Client: The target is bacteriophage lambda head decoration protein D, from Oceanospirillales.

Target sequence: MPQLNTTQAGIAAYENTTSFTDEPLFTGERQQHTDKGTFAAEQDLPAHTVLARDASGNLVPAEHGGEGTLGTPVAISMVAVKTGEAETADAPCYWGGCFNPNRLYWHESYDDLDKKLAAFGEASTSNIAIKAMR

Starting minibinder: RSLEELLEEFLKNYYNPDAAQEYFNEIWQELAEKLSKEKRDQISDILMDIMSEINSGSATEEGAREAIRKIQEILNQ

The predicted pose of the binder on its target:
Amino acid sequence: MPQLNTTQAGIAAYENTTSFTDEPLFTGERQQHTDKGTFAAEQDLPAHTVLARDASGNLVPAEHGGEGTLGTPVAISMVAVKTGEAETADAPCYWGGCFNPNRLYWHESYDDLDKKLAAFGEASTSNIAIKAMR
Amino acid sequence: RSLEELLEEFLKNYYNPDAAQEYFNEIWQELAEKLSKEKRDQISDILMDIMSEINSGSATEEGAREAIRKIQEILNQ
């Protein structure tokens, strides 16, 4: 996959002789599980956002150390999701699989790798695991 | 770019999870904007299943083509 170096605004011959391989989204063989999930109103989220439930049980970005269920991630969005004012909506989610933390969108409270690696806790309580590339 | 064109590009990329994911996201944005919830949900179920197969490397061109055919049937209802 070619990669464009935008900091050098096109002066010399563009050399994309190697694709710098993006890391894979999946870093393990845990079975993927997909299903829709119900997102809270007033969301504007990129694909692959790490999600927890709010007090009403609707999906919002998980927050490390978040109040109540906000600190307990449960899913990852498969797509970008926009929801309107006062209106929830269903959208595709992963509910199982083994994911690369570098390919996910995290709330800013997840400010180091150890927090991301621990986000989904023990495998016995979540079908989602986080595993970094070496 | 039309939904039909996006579905064709998704099919062409059944062997490449990253590229397929990008087209899946674009397709879903079109579904969310333009279709009733019922049709959107039916089509997204098909897309999620085939995307899972693409991600695991088990998808075949025939399986992806069948998924697209089912989606097109729903769109024509």
């Amino acid at each position: 996959m070619p990669q464009l170096n935008t900091t050098q605004a096109g002066i010399a011959a563009y050399e994309n002789t190697t694709s710098f391989t993006d890391e894979p989204l999946f870093t393990g063989e845990r079975q993927q599980h997909t299903d829709k999930g119900t997102f809270a109103a007033e969301q504007d989220l990129p694909a692959h956002t790490v999600l927890a439930r709010d007090a009403s049980g609707n999906l919002v970005p998980a927050e490390h150390g978040g109040e109540g269920t906000l600190g307990t991630p449960v899913a990852i969005s498969m797509v970008a999701v926009k929801t309107g004012e006062a209106e929830t909506a269903d959208a595709p989610c992963y509910w199982g699989g083994c994911f690369n933390p570098n390919r996910l969108y995290w709330h800013e409270s997840y400010d180091d790798l150890d927090k991301k690696l621990a986000a989904f806790g023990e495998a016995s309580t979540s079908n989602i695991a986080i595993k970094a590339m070496r | 770019r039309s939904l039909e064109e996006l579905l064709e590009e998704f099919l062409k990329n059944y062997y490449n999870p990253d590229a397929a994911q990008e087209y899946f996201n674009e397709i879903w944005q079109e579904l969310a904007e333009k279709l009733s919830k019922e049709k959107r949900d039916q089509i997204s179920d098909i897309l999620m299943d085939i995307m899972s197969e693409i991600n695991s490397g088990s998808a075949t061109e025939e399986g992806a083509r069948e998924a697209i055919r089912k989606i097109q049937e729903i769109l024509n209802q």

Consultant: All the structures and binding effects we discuss are predicted by computation, not measured.

Client: What does mutating the binder's asparagine 25 to serine do?

Consultant: Predicted binding is far weaker. Asn25, on the binder's second helix, hydrogen-bonds to the backbone of target Ala80. The shorter serine only grazes that loop, apparently falling short in this pose, and binder Gln29 also loses its bond to Ala80.

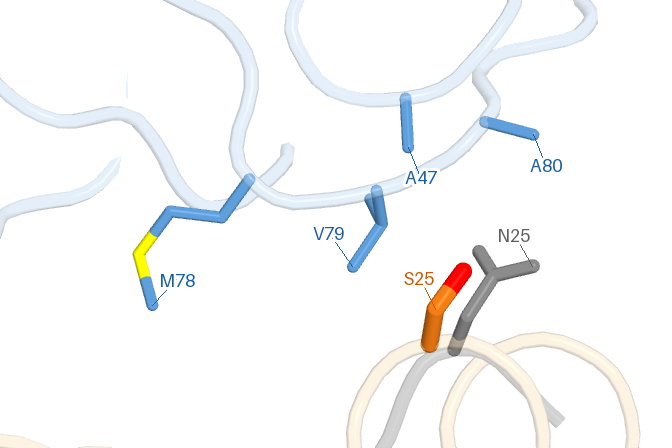
Asparagine 25 to serine, with the old side chain gray, the new one orange, and target Ala47, Met78, Val79 and Ala80 blue. Dashes in these pictures mark polar contacts in a single prediction; the text follows the consensus of the predictions, so the two can differ.

Client: And lysine 37 to arginine?

Consultant: This variant ranks far worse than the start. Both side chains, on the third helix, form a salt bridge with target Asp90 and sit near the like charge of target Lys36, so the contacts don't explain the drop.

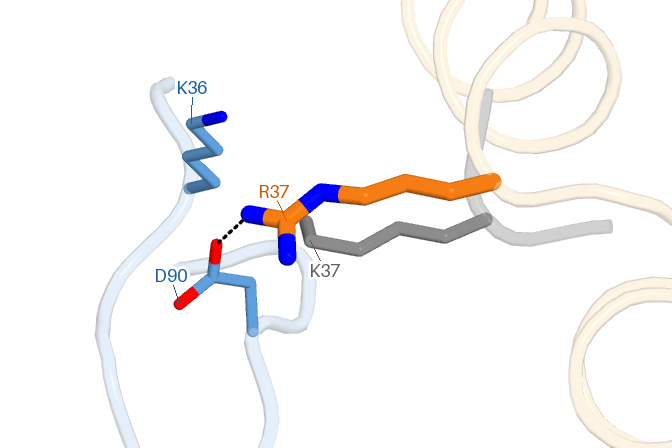
Lysine 37 to arginine, beside target Lys36 and Asp90.

Client: What about asparagine 25 to proline?

Consultant: Predicted binding is about unchanged, so the start remains the running best. Proline gives up the bond to target Ala80 and rests against target Ala47. The binder shifts: its Gln21 loses its contacts, while its Asp18 leaves target Arg103 for the backbone of target Leu25 and Phe26, which may compensate.

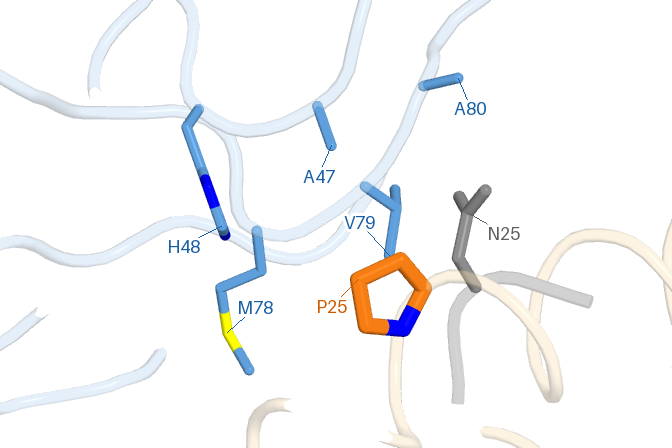
Asparagine 25 to proline, with target Ala47, His48 and Ala80.

Client: Suppose we combine glutamine 21 to leucine, asparagine 25 to glutamine, lysine 37 to asparagine and methionine 48 to glutamate?

Consultant: The calculation heavily disfavors that. In a shifted pose, binder Gln25 takes over Gln21's bond to the target Met78 backbone, Leu21 hardly reaches the target, and Asn37 loses the salt bridge. Binder Met48 lies against target Thr34, Asp35, Met78 and Pro92, whereas glutamate meets Lys36 and Pro92. A charge in that partly hydrophobic patch is plausibly costly, but no mutation can be singled out.

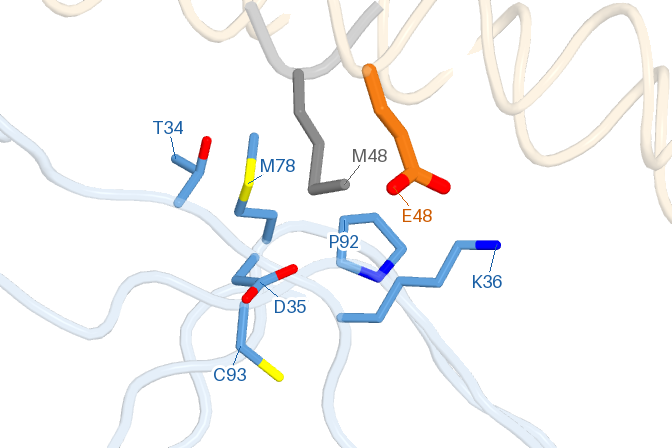
Methionine 48 to glutamate, among target Thr34, Asp35, Lys36, Met78 and Pro92.

Client: How does aspartate 49 to phenylalanine fare?

Consultant: It is predicted to bind better and becomes the running best. The aspartate, on the third helix, only brushes target Thr34, and phenylalanine has no lasting partner, so the benefit may be indirect. Binder Gln21, Asn25 and Asn55 gain packing against target Ala47, Ala80 and Leu25 respectively, although binder Gln29 loses its hydrogen bond.

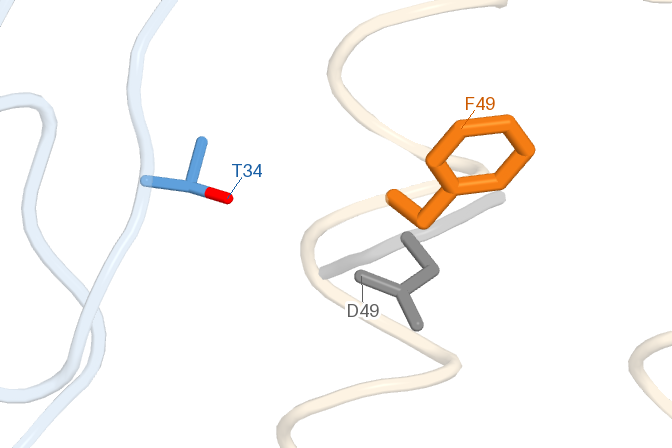
Aspartate 49 to phenylalanine, near target Thr34.

Client: With Phe49 carried forward, what does serine 56 to methionine do?

Consultant: It ranks about level and isn't kept. Serine, on the third helix, touches target Phe26, and methionine reaches target Gln32 too. That gain may be offset as binder Met51 parts from target Met78 and binder Ser52 loses its bond to Gln32.

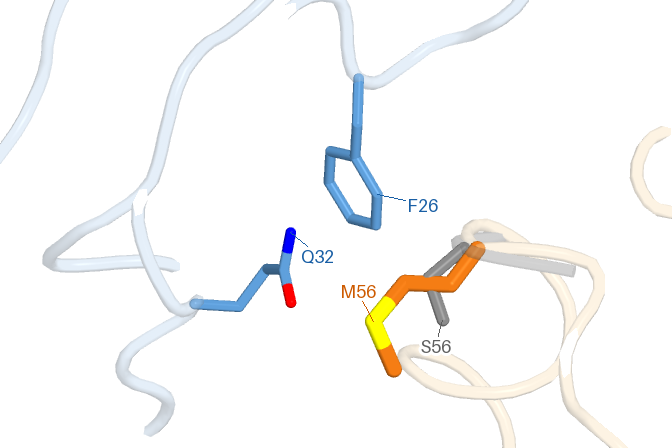
Serine 56 to methionine, beside target Phe26 and Gln32.

Client: And asparagine 25 to leucine?

Consultant: This is expected to be a much weaker binder. Leucine settles against target Ala47 and Val79, but its side chain cannot hydrogen-bond to Ala80. The pose moves, separating binder Asp18 from target Arg103 and binder Trp28 from target Ala91. Since proline is tolerated without the Ala80 bond, that loss is probably only part of the reason.

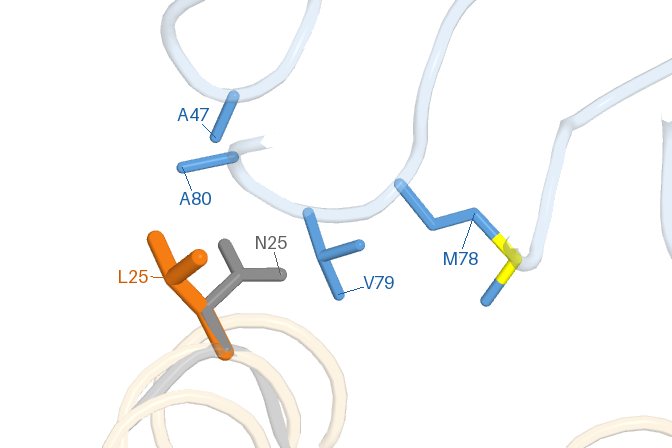
Asparagine 25 to leucine near target Ala47, Val79 and Ala80, with the old binder laid onto the new pose.

Client: What about aspartate 18 to methionine, lysine 37 to proline, serine 52 to threonine and serine 56 to aspartate together?

Consultant: The variant ranks worse. Binder Met18 trades the salt bridge with target Arg103 for contact with target Thr21. Binder Thr52 touches target Gln32 without serine's hydrogen bond, and binder Asp56 leaves target Phe26. Binder Lys37 has little contact to lose here, though proline could strain its helix. Any of these might contribute.

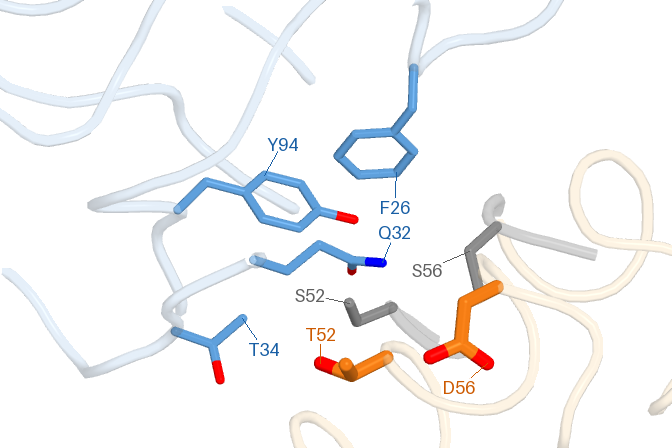
Serine 52 to threonine and serine 56 to aspartate, with target Phe26, Gln32, Thr34 and Tyr94.

Client: Does serine 56 to asparagine matter?

Consultant: Predicted binding hardly moves, so serine stays. Asparagine keeps the contact with target Phe26 and adds a hydrogen bond to target Gln32, which may do little more than replace a bond to water.

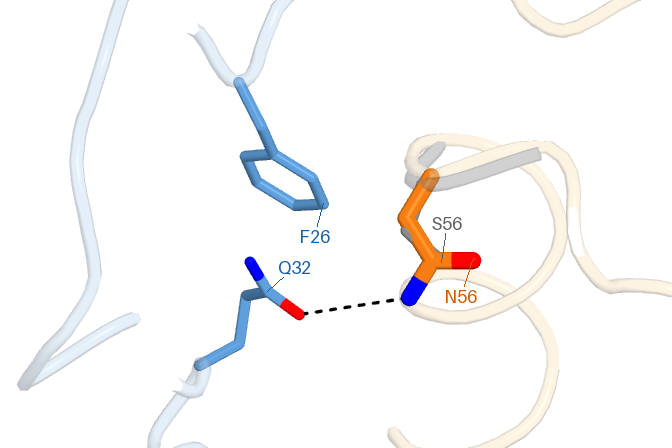
Serine 56 to asparagine, beside target Phe26 and Gln32.

Client: What happens with glutamine 21 to threonine?

Consultant: It is predicted to bind far worse. Gln21, on the second helix, lies against target Ala47 and His48 and hydrogen-bonds to His48 and the Met78 backbone. Threonine only skims His48, suggesting it is too short to replace those contacts in this pose.

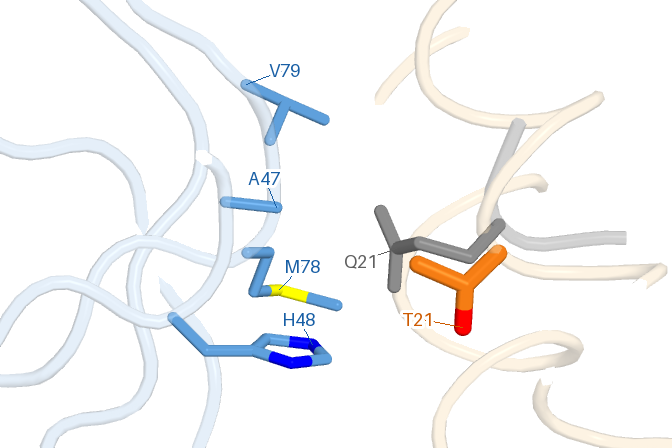
Glutamine 21 to threonine, with target Ala47, His48 and Met78.

Client: Take aspartate 18 to leucine, asparagine 25 to leucine, aspartate 41 to proline and serine 56 to aspartate. What then?

Consultant: That ranks far worse, and the binder has no reliable placement from which to read new contacts. The mutations remove the side chains that bond to target Arg103, Ala80 and Lys36, and put proline inside the third helix. Binder Leu25 is already disfavored alone, but its share here is unknown.

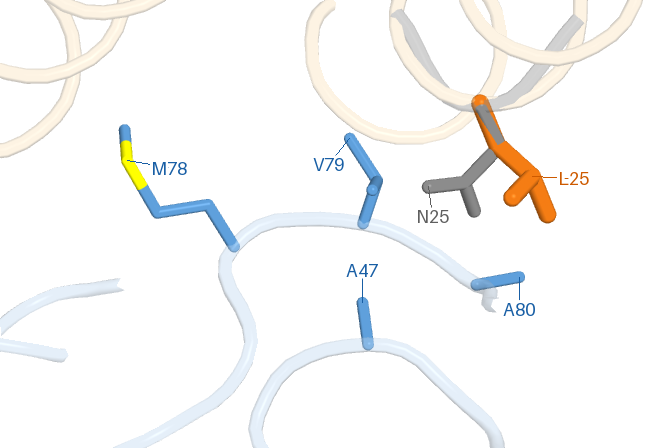
Asparagine 25 to leucine near target Ala47, Val79 and Ala80, with the variant laid onto the earlier design's pose.

Client: How about aspartate 18 to histidine?

Consultant: Predicted binding is much weaker. This second-helix position exchanges its salt bridge with target Arg103 for packing against target Pro24. Binder Gln21 and Asn25 lose some packing and binder Ser52 loses its bond to target Gln32, although binder Gln29 regains its bond to target Ala80.

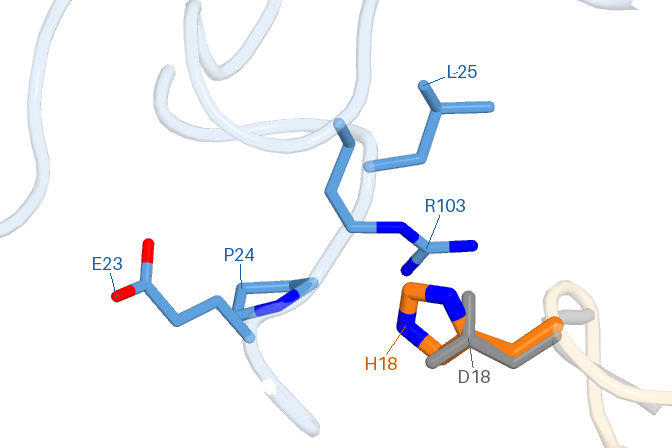
Aspartate 18 to histidine near target Pro24 and Arg103, with the old binder laid onto the new pose.

Client: And aspartate 18 to arginine?

Consultant: The calculation has no real preference, so aspartate stays. Arginine leans on target Thr21 and puts a positive charge near target Arg103. The salt bridge therefore looks dispensable, and histidine's penalty may come from the disturbance elsewhere.

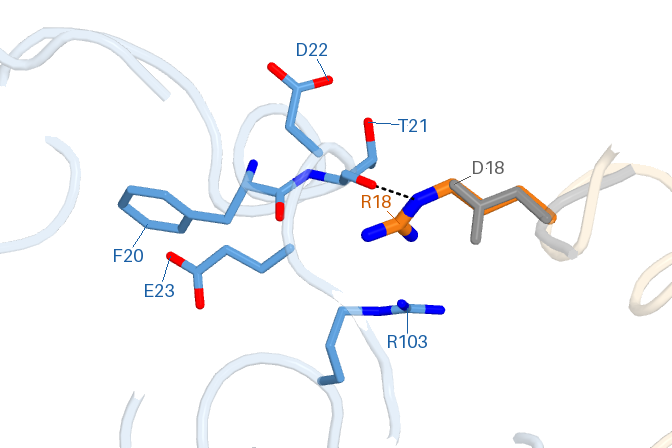
Aspartate 18 to arginine, with target Thr21, Asp22, Glu23 and Arg103.

Client: What comes of glutamine 21 to glutamate, aspartate 41 to glutamate, serine 52 to methionine and serine 56 to leucine?

Consultant: The combination is expected to be a weaker binder. As the pose shifts, binder Glu21 bonds to target His48 and Tyr94 but not the Met78 backbone. Binder Glu41 loses aspartate's salt bridge with target Lys36 and sits near target Asp90, which may repel it. Binder Met52 touches target Gln32 without a hydrogen bond, and binder Leu56 leaves target Phe26. Their effects can't be separated.

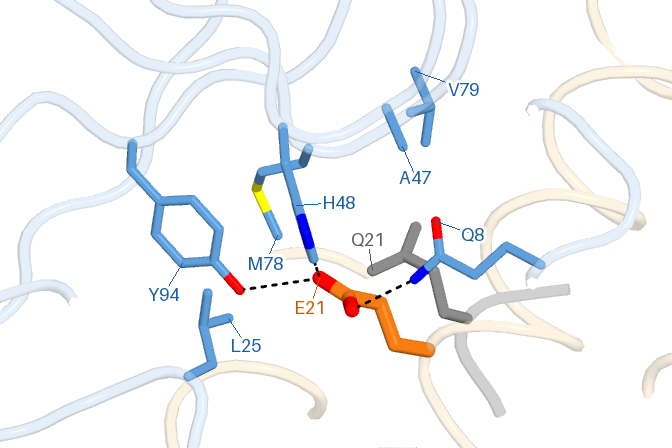
Glutamine 21 to glutamate, with target Ala47, His48, Met78 and Tyr94.

Client: And glutamine 21 to threonine, asparagine 25 to serine, aspartate 41 to serine and serine 44 to valine?

Consultant: Predicted binding is stronger, and all four join Phe49 in the running best. On the third helix, Val44 packs against target Lys36 and Pro92, where serine has no steady partner, and binder Ser41 replaces the salt bridge to Lys36 with side-chain and backbone hydrogen bonding. The pose shifts, bringing binder Trp28 against target Thr88 and Asp90 and letting binder Arg40 bond to the target Ala89 backbone.

Binder Thr21 still makes little contact, but Ser25 now bonds to the target Ala80 backbone. Each of those two mutations is strongly disfavored alone, so the new pose probably changes what these positions need. No single mutation can take the credit.

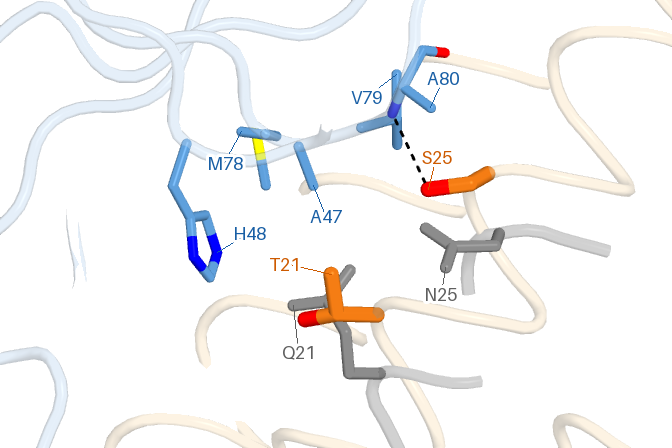
Asparagine 25 to serine and glutamine 21 to threonine, with target Ala47, His48, Met78, Val79 and Ala80.

Client: On that background, what does phenylalanine 24 to methionine do?

Consultant: It ranks about the same, and phenylalanine stays. From the second helix, both cover target Val79 and Pro92, and methionine also reaches target Met78. This patch seems to accept a sizeable hydrophobic side chain with or without a ring.

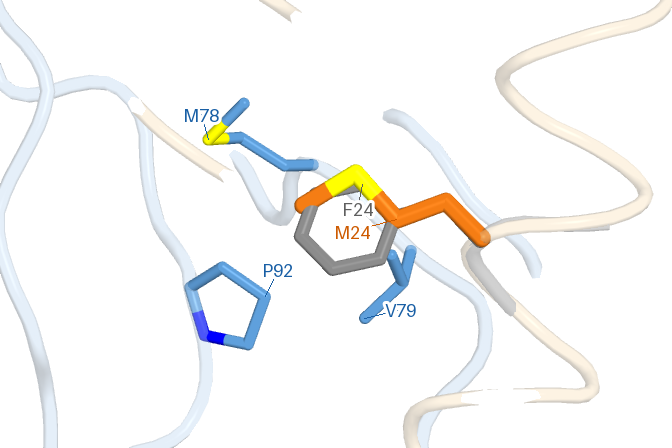
Phenylalanine 24 to methionine, with target Met78, Val79 and Pro92.

Client: What about valine 44 to asparagine?

Consultant: It is disfavored by the calculation. Asparagine bonds to the target Asp90 backbone but gives up valine's packing against target Lys36 and Pro92. Despite some new packing elsewhere, binder Arg40 loses its bond to target Ala89, and binder Ser52 and Asn55 lose theirs to target Gln32. Nonpolar contact appears to suit this spot better.

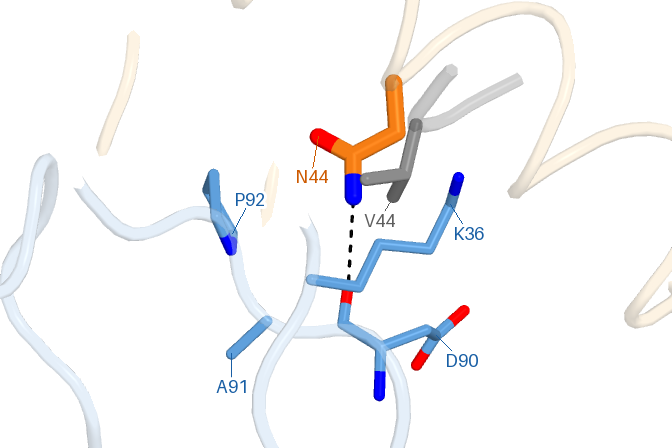
Valine 44 to asparagine, among target Lys36, Asp90, Ala91 and Pro92.

Client: And asparagine 16 to phenylalanine?

Consultant: Predicted binding is essentially unchanged, so it isn't kept. Neither side chain at this binder loop position holds a contact with the target, so the ring presumably has nothing to bury itself against.

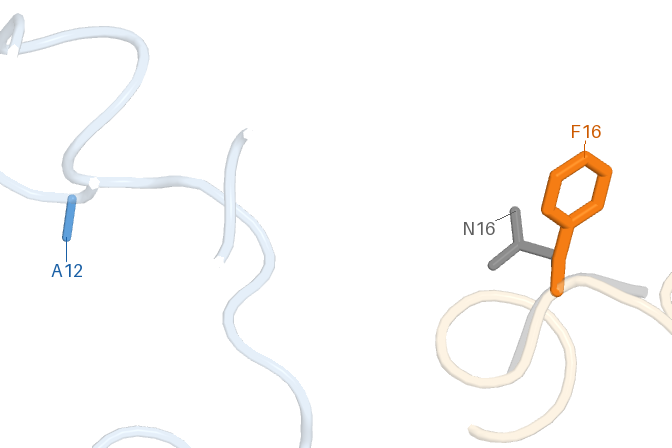
Asparagine 16 to phenylalanine, with target Ala12.

Client: Which design is best overall?

Consultant: The one carrying Thr21, Ser25, Ser41, Val44 and Phe49. It is predicted to bind better than the start, with a confidently modelled interface.

Its sequence: RSLEELLEEFLKNYYNPDAATEYFSEIWQELAEKLSKEKRSQIVDILMFIMSEINSGSATEEGAREAIRKIQEILNQ

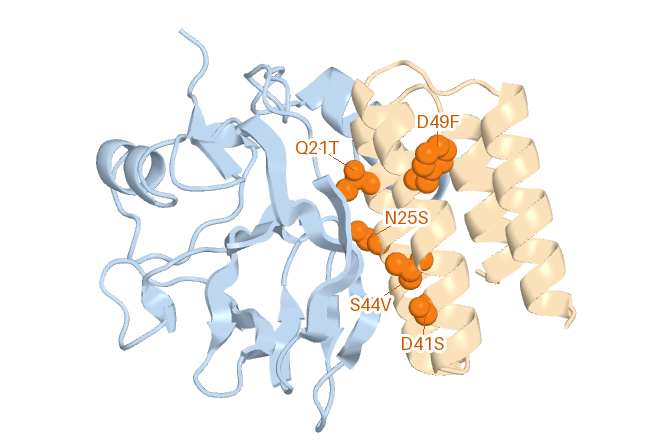
The whole final complex, with the target pale blue, the binder pale orange and side chains that differ from the start as orange spheres.

Client: So what does this target want from a binder?

Consultant: The predictions favor a hydrophobic center over target Met78, Val79 and Pro92, supplied by binder Trp28, Val44, Met48, Met51 and either phenylalanine or methionine at 24. Around it they favor polar partners: binder Ser25 and Arg40 for the backbone of target Ala80 and Ala89, binder Ser41 and Asp45 for target Lys36, and binder Ser52 and Asn55 for target Gln32, with Asn55 also reaching target Tyr94. Binder Phe49 is favored without a steady contact of its own.

Side-chain length seems to depend on the pose. Binder positions 21 and 25 do well with glutamine and asparagine in the original placement, while threonine and serine are favored only in the combination with Ser41 and Val44. The single mutations at binder positions 16 and 56 make little predicted difference.

On the binder, the predictions argue against leucine at 25, asparagine at 44, histidine at 18 and arginine at 37. Glutamate at 48 and prolines in the third helix also deserve caution, though that evidence comes only from combined mutations.